# Supplementary Note: Sequence edits in a helical minibinder against a DUF423 domain-containing protein

Trp3 is the most distinctive residue of this site: a broad aromatic side chain on a surface otherwise built mostly from aliphatic and small residues such as Leu9, Ala12, Ser13, Gly16, Ile74 and Leu85. It belongs to the target, a DUF423 domain-containing protein from Ochrophyta. At another edge of the site, His23, Arg24, Lys26 and Lys28 add polar and positively charged character.

Target sequence: MVWHVVAALSGASGVGLGAIGAHRLKNKTEKEKNDWNTATRYQLIHSLALAVLPAYQRSNARTAAGVLFTSGIILFSGSIYTYILTDNIKMSGAAPLGGMAFIAGWLSLALLKR

The binder is a 64-residue minibinder that meets this surface with two helices.

Starting binder sequence: NKKEKEEEKEELKQDIKIFSIVYKIEAKIVKKLKKKDPNSVETKQAEALLKLNKILLKKLKKQL

This is the structural model for those sequences.
């Protein structure tokens, strides 16, 4: 019943992280700046997807979509922010798994009922 | 130029301060959610997001 609260947390932090990326992190490469912007864009898109979930009936598929979108944000966007802030590309190792979580979350939406 | 770099640093400080305020508000929201519904999947996901934001805030402060 409260996926919109999860969306609010992720959406607000996504706006903040986007502003940080736009105003430049010191001594970052063009690749890192582009990756940060991608991470922010994906976080905000999937925050909106989380905000929509309460419009659908409770179901295992709805819960799965919520978990998959949130896990995608943490694994994809979170690992990208982390690798950039630590200058350690190995910290981005979870990003592909986050991408797969996003895909599965979107596919789960096909199972939802109003 | 030196003036532009100083302005960028001040903008970053402000952004991190705003993010810190957002984090504090989010922590209060999660605290309320845990009281109302401590074991729900949504509460656990909100807690995971808050933990990520705490880590990011800590690392962002090190950029200053």
């Amino acid at each position: 019943m409260v996926w919109h609260v999860v969306a609010a947390l992720s959406g607000a932090s996504g706006v903040g992280l986007g502003a940080i990326g736009a105003h430049r992190l010191k001594n970052k490469t063009e690749k890192e700046k582009n990756d940060w912007n991608t991470a922010t864009r994906y976080q905000l898109i999937h925050s909106l997807a989380l905000a929509v979930l309460p419009a659908y009936q409770r179901s295992n598929a709805r819960t799965a979509a919520g978990v998959l979108f949130t896990s995608g944000i943490i694994l994809f966007s979170g690992s990208i922010y982390t690798y950039i802030l630590t200058d350690n590309i190995k910290m981005s190792g979870a990003a592909p798994l986050g991408g797969m979580a996003f895909i599965a979350g979107w596919l789960s939406l096909a199972l939802l009922k109003r | 130029n030196k003036k532009e770099k100083e302005e960028e640093k001040e903008e970053l400080k402000q952004d991190i301060k705003i993010f810190s305020i957002v984090y504090k508000i989010e922590a209060k929201i999660v605290k309320k959610l845990k009281k109302k519904d401590p074991n729900s999947v949504e509460t656990k996901q909100a807690e995971a997001l808050l933990k990520l934001n705490k880590i990011l805030l800590k690392k962002l402060k090190k950029q200053l």

In the starting model, binder residues Phe19, Val22 and Ile29 of helix 1 and Val41, Leu49, Leu52, Leu56 and Leu60 of helix 2 form a mostly nonpolar face. Binder Asp15 hydrogen-bonds to target His23, Asn53 to Ser13, and Gln63 to the backbone of Leu85. All structures and outcomes here are computed; no experiment supports them. Each mutant is compared with the parent sequence, meaning the best design so far.

## 1. Glu26Gln

The first mutant carries Glu26Gln, in helix 1, and is computed to be unfavorable; the parent sequence stays unchanged. Glu26 lies against target Leu9. Gln26 keeps that contact and adds hydrogen bonds to the backbone of Leu9 and to Ser13. Elsewhere, binder Asp15 loses its packing against His23, and Phe19 loses Gly16 and Ile20. These losses may outweigh the new hydrogen bonds, though the contacts do not settle the matter.

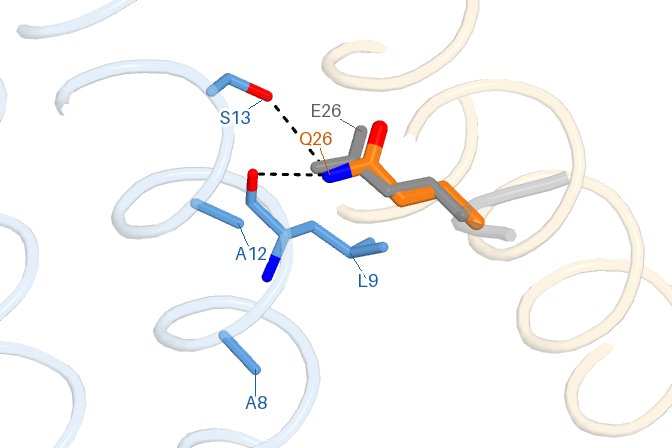
Close-up of Glu26Gln, with the old side chain in gray, the new one in orange and target residues Ala8, Leu9, Ala12 and Ser13 in blue. These views use one predicted model apiece and draw its polar contacts as dashes; some don't hold up in repeat predictions, and the text doesn't count them.

## 2. Glu7Lys/Lys9Arg

Two edits near the start of helix 1 come together here, Glu7Lys and Lys9Arg. The pair is computed to be favorable and becomes the new parent sequence. Neither position has a steady target contact before or after, and Phe19 even loses its contact with Gly16. The contacts therefore offer no explanation. Glu7Lys reverses a charge while Lys9Arg preserves one, but the two effects cannot be separated.

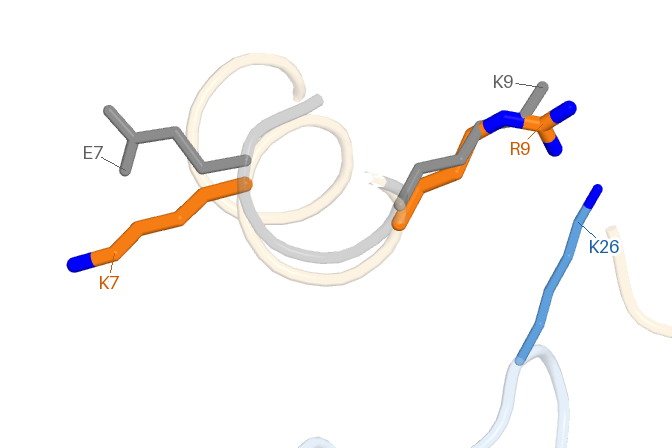
Close-up of Lys9Arg and Glu7Lys, with target residue Lys26.

## 3. Gln63Trp

Near the end of helix 2, the edit Gln63Trp is computed to be unfavorable, and the parent sequence is retained. Gln63 touches target Leu85 and hydrogen-bonds to its backbone. Trp63 still touches Leu85 and reaches Leu25 and Lys28 as well, but the hydrogen bond is gone. The likely difficulty is the size of the indole at this edge of the interface, since the wider contact brings no predicted gain.

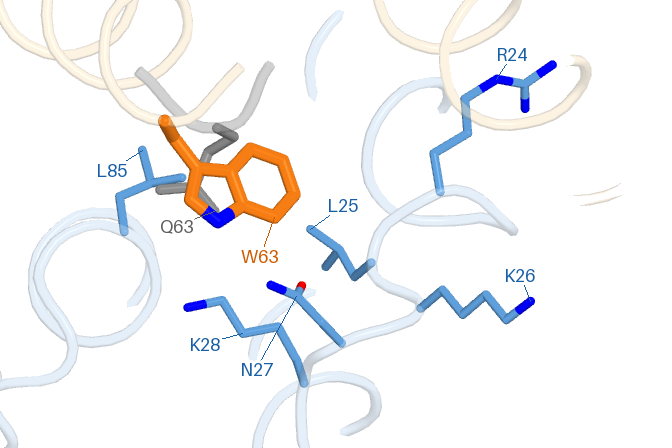
Close-up of Gln63Trp, with target residues Arg24, Leu25, Lys26, Asn27, Lys28 and Leu85.

## 4. Leu56Ala/Leu64Lys

This mutant combines Leu56Ala in helix 2 with Leu64Lys at the chain end. It is computed to be strongly unfavorable, so neither edit is carried forward. In the parent sequence, Leu56 fits against target Leu17 and Tyr81, whereas Leu64 has no steady contact. The mutant's placement is too uncertain for its contacts to be read. Loss of nonpolar bulk at position 56 is a plausible cause, but Leu64Lys may contribute.

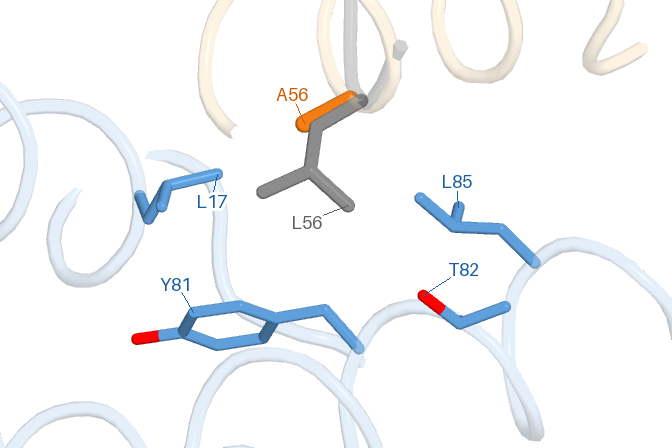
Close-up of Leu56Ala, with target residues Leu17, Tyr81, Thr82 and Leu85.

## 5. Ser40Ala

Ser40Ala, in the loop leading into helix 2, is computed to be favorable and joins the parent sequence. Neither serine nor alanine makes a steady contact with the target, and no other contact changes. The edit removes a hydroxyl group, so any benefit probably arises within the binder; the interface itself does not explain it.

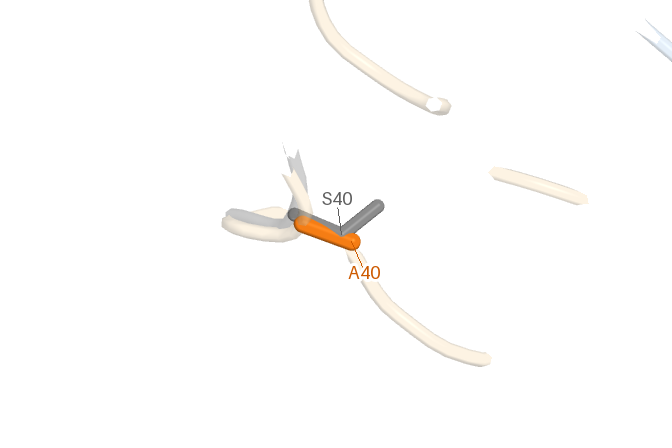
Close-up of Ser40Ala, with no target residue close enough to be drawn.

## 6. Val30Ser

In helix 1, Val30Ser is computed to be strongly unfavorable, leaving the parent sequence as it was. Val30 makes only marginal contact with target Leu9, and Ser30 makes none that lasts. So small a contact hardly accounts for so large a predicted loss. Replacing a nonpolar side chain with a polar one may instead disturb the binder's own packing, though the contacts cannot show this.

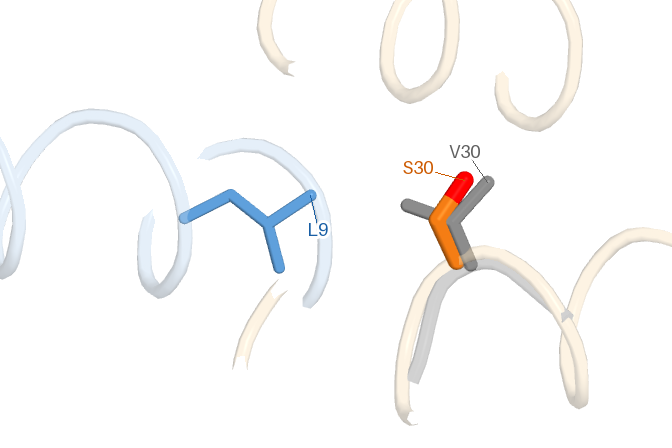
Close-up of Val30Ser, with target residue Leu9.

## 7. Lys59Leu

The edit Lys59Leu, in helix 2, is computed to be favorable and is carried forward in the parent sequence. Lys59 lies along target Leu85 and Thr86, and Leu59 touches the same two residues. Binder Asp15 loses its hydrogen bond to His23 in the new model. An uncharged, aliphatic side chain is probably a better match for Leu85 than a lysine, which must keep its charge near a nonpolar neighbor.

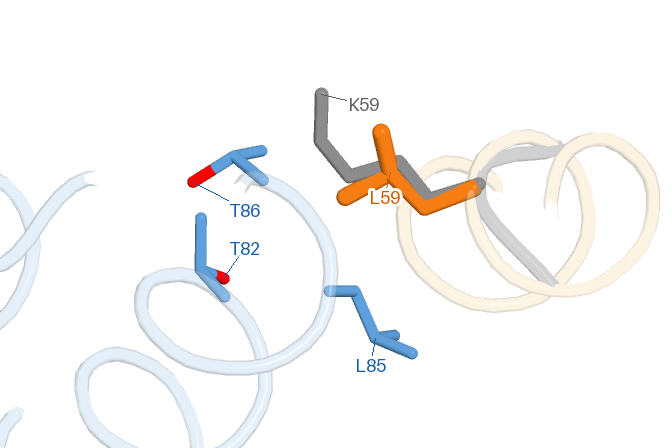
Close-up of Lys59Leu, with target residues Thr82, Leu85 and Thr86.

## 8. Leu49Ile

Leu49Ile sits mid-interface in helix 2 and is computed to be neutral; the parent sequence keeps leucine. Leu49 contacts target Ser10, Thr70 and Ile74. Ile49 holds all three and adds Leu9, while binder Leu59 gains Thr82. The two side chains are equal in size and both nonpolar, which fits the lack of a clear predicted difference.

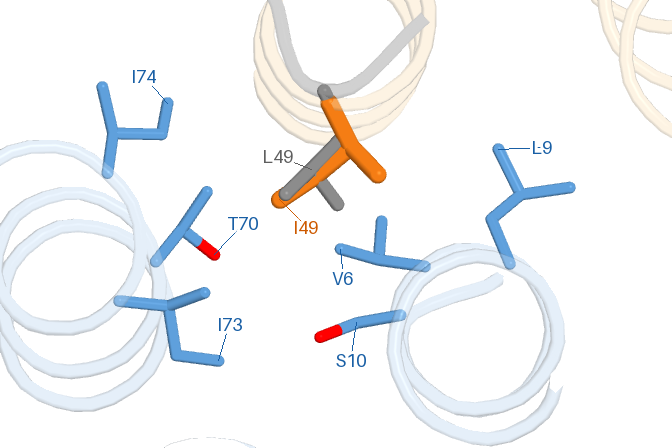
Close-up of Leu49Ile, with target residues Val6, Leu9, Ser10, Thr70, Ile73 and Ile74.

## 9. Leu52Thr

One helical turn from position 49, Leu52Thr is also computed to be neutral and is not carried forward. Leu52 rests on target Ile74 and Gly78; Thr52 keeps only a faint contact with Ile74. Binder Leu59 gains Thr82, which may offset part of the loss. The model appears to tolerate a smaller, more polar side chain here.

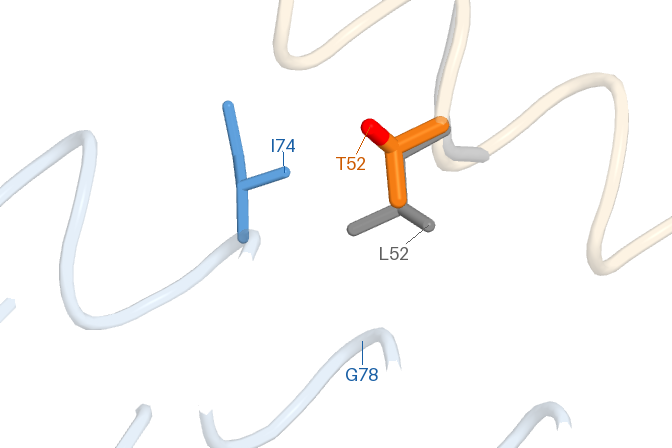
Close-up of Leu52Thr, with target residues Ile74 and Gly78.

## 10. Val41Ala

At the start of helix 2, Val41Ala makes no clear difference: it is computed to be neutral, and valine stays in the parent sequence. Val41 touches target Trp3 and Thr63. The smaller Ala41 keeps Trp3 but gives up Thr63, while neighboring binder residue Glu42 gains a hydrogen bond to Trp3. That gain may compensate for the lost bulk.

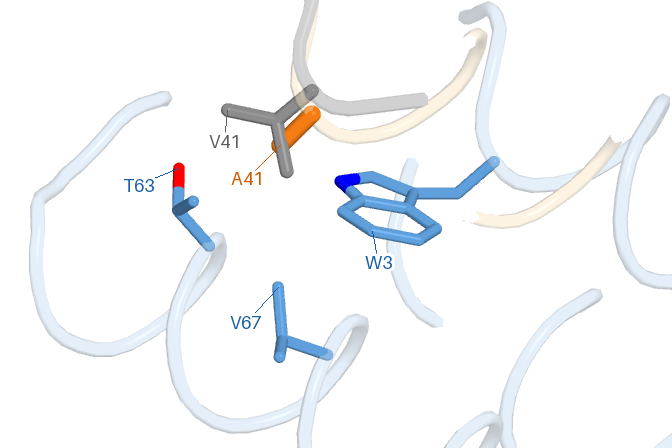
Close-up of Val41Ala, with target residues Trp3, Thr63 and Val67.

## 11. Glu26Gln/Leu56Ile

Glu26Gln returns, this time paired with Leu56Ile. The double mutant is computed to be unfavorable, and the parent sequence is unchanged. Gln26 again touches Leu9 and hydrogen-bonds to its backbone, and Ile56 keeps Leu56's contacts with Leu17 and Tyr81. Elsewhere, Asp15 exchanges a salt bridge with Arg24 for a hydrogen bond to His23, and Val22 loses Ala12. Glu26Gln is also unfavorable alone, so it may account for this result, but the share due to Leu56Ile is unknown.

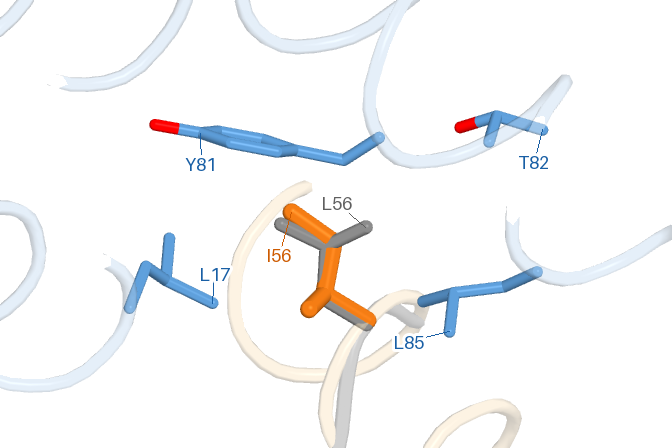
Close-up of Leu56Ile, with target residues Leu17, Tyr81, Thr82 and Leu85.

## 12. Gln63Thr

Position 63 is edited again, now as Gln63Thr, and the mutant is computed to be neutral. Glutamine remains in the parent sequence. Thr63 loses both the packing against Leu85 and the hydrogen bond to its backbone, touching Leu25 instead. The hydrogen bond therefore seems dispensable in the model, which suggests that bulk, more than its loss, burdens tryptophan at this position.

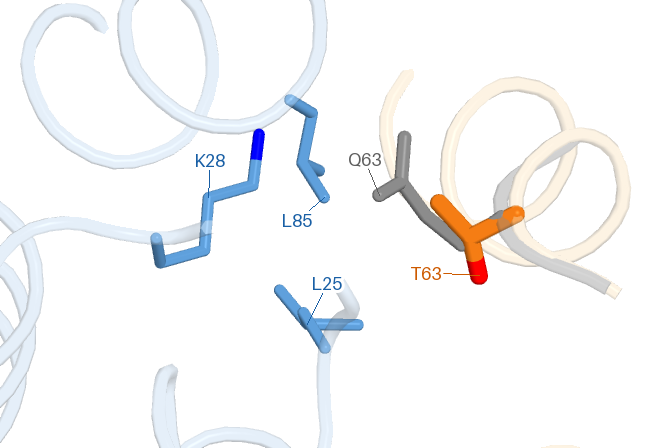
Close-up of Gln63Thr, with target residues Leu25, Lys28 and Leu85.

## 13. Leu52His/Leu59Ile

Two helix 2 edits, Leu52His and Leu59Ile, are made together and computed to be strongly unfavorable; neither is carried forward. His52 still meets Ile74 and Gly78, and Ile59 still meets Leu85 and Thr86. Around them, Asp15 loses its salt bridge with Arg24 but regains His23, Glu11 forms a salt bridge with Lys26, and Phe19 loses Gly16. Polar histidine against Ile74 is one possible cause, but the pair cannot be separated.

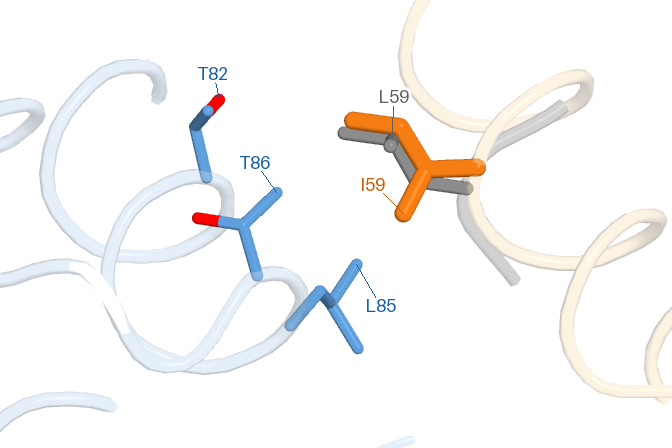
Close-up of Leu59Ile, with target residues Thr82, Leu85 and Thr86.

## 14. Leu59Trp

Leu59Trp is computed to be strongly unfavorable, and leucine stays in the parent sequence. Leu59 covers target Leu85 and Thr86; with tryptophan, the model yields no reliable placement from which to read contacts. Tryptophan is nonpolar too, so its much greater size is the likelier problem.

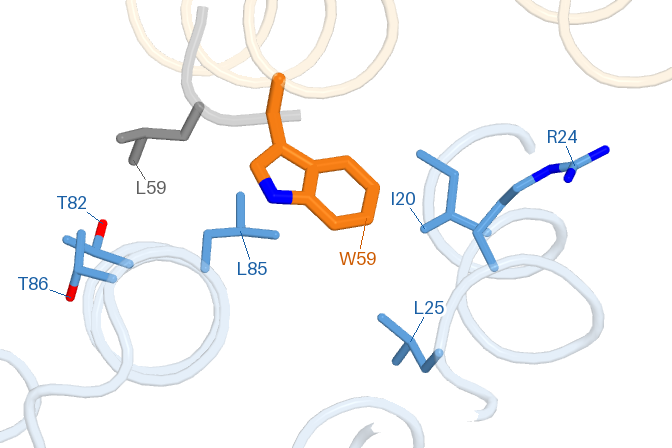
Close-up of Leu59Trp, with target residues Ile20, Arg24, Leu25, Thr82, Leu85 and Thr86.

## 15. Leu52Met

With Leu52Met the mutant is computed to be neutral, and the parent sequence does not change. Met52 retains both of leucine's contacts, Ile74 and Gly78, and binder Leu59 gains Thr82. Methionine is also nonpolar and of similar size, consistent with a near-equal prediction.

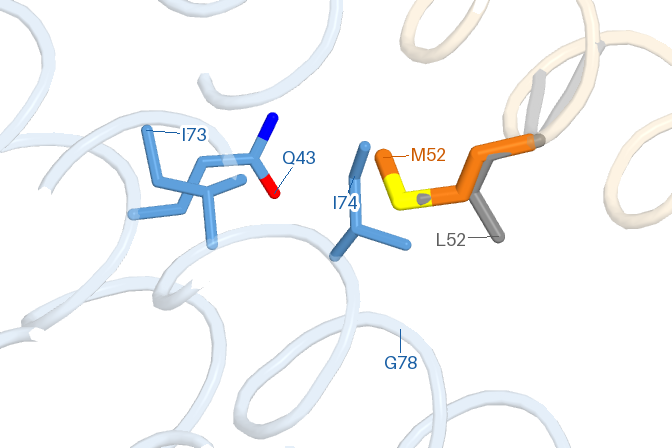
Close-up of Leu52Met, with target residues Gln43, Ile73, Ile74 and Gly78.

## 16. Leu60Phe

Late in helix 2, Leu60Phe is computed to be unfavorable, so the parent sequence keeps leucine. Leu60 contacts target Ile20 and Leu85. Phe60 keeps both and adds Leu17 and Trp36, yet the broader contact brings no predicted benefit. The bulkier aromatic ring may fit less comfortably in this space.

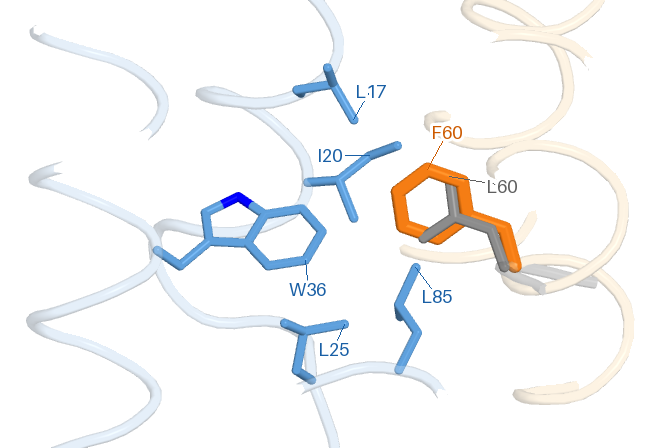
Close-up of Leu60Phe, with target residues Leu17, Ile20, Leu25, Trp36 and Leu85.

## The best design

The best design overall is the parent sequence left after the Lys59Leu trial. It carries Glu7Lys, Lys9Arg, Ser40Ala and Lys59Leu, and is computed to be strongly favorable relative to the starting binder.

Final binder sequence: NKKEKEKEREELKQDIKIFSIVYKIEAKIVKKLKKKDPNAVETKQAEALLKLNKILLKLLKKQL

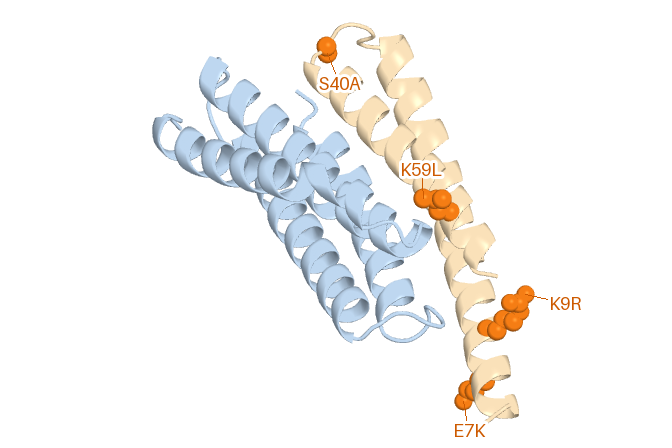
The whole final complex, with the target in pale blue, the binder in pale orange and the side chains that differ from the start as orange spheres.

## What this target wants from a binder

The predictions favor a two-helix binder with a continuous, moderately sized nonpolar face. In the final model, Phe19 of helix 1 covers Ser13, Gly16, Leu17 and Ile20, while Val22 and Ile29 meet Ala12 and Leu9. On helix 2, Val41 meets Trp3, and Leu49, Leu52, Leu56, Leu59 and Leu60 run from Ser10 to Thr86.

The need for an exact side chain varies. Position 59 favors leucine over lysine and disfavors tryptophan. Leucine is also preferred to phenylalanine at position 60. Position 49 accepts isoleucine, position 41 accepts alanine, and position 52 accepts methionine or threonine; histidine at 52 remains in doubt because it was tested only with Leu59Ile. Leucine is the safe choice at 56, although alanine and isoleucine there were tested only alongside other edits.

Among polar positions, glutamate is favored over glutamine at 26. Position 63 tolerates glutamine or threonine but not tryptophan. Acidic Glu11 and Asp15 suit target Arg24, with which both form salt bridges in the final model, though neither was edited.

Two cautions follow. Extra contacts do not guarantee a better prediction, as the larger aromatics at 60 and 63 show. Positions with little or no target contact still matter: valine is strongly favored over serine at 30, and alanine over serine at 40.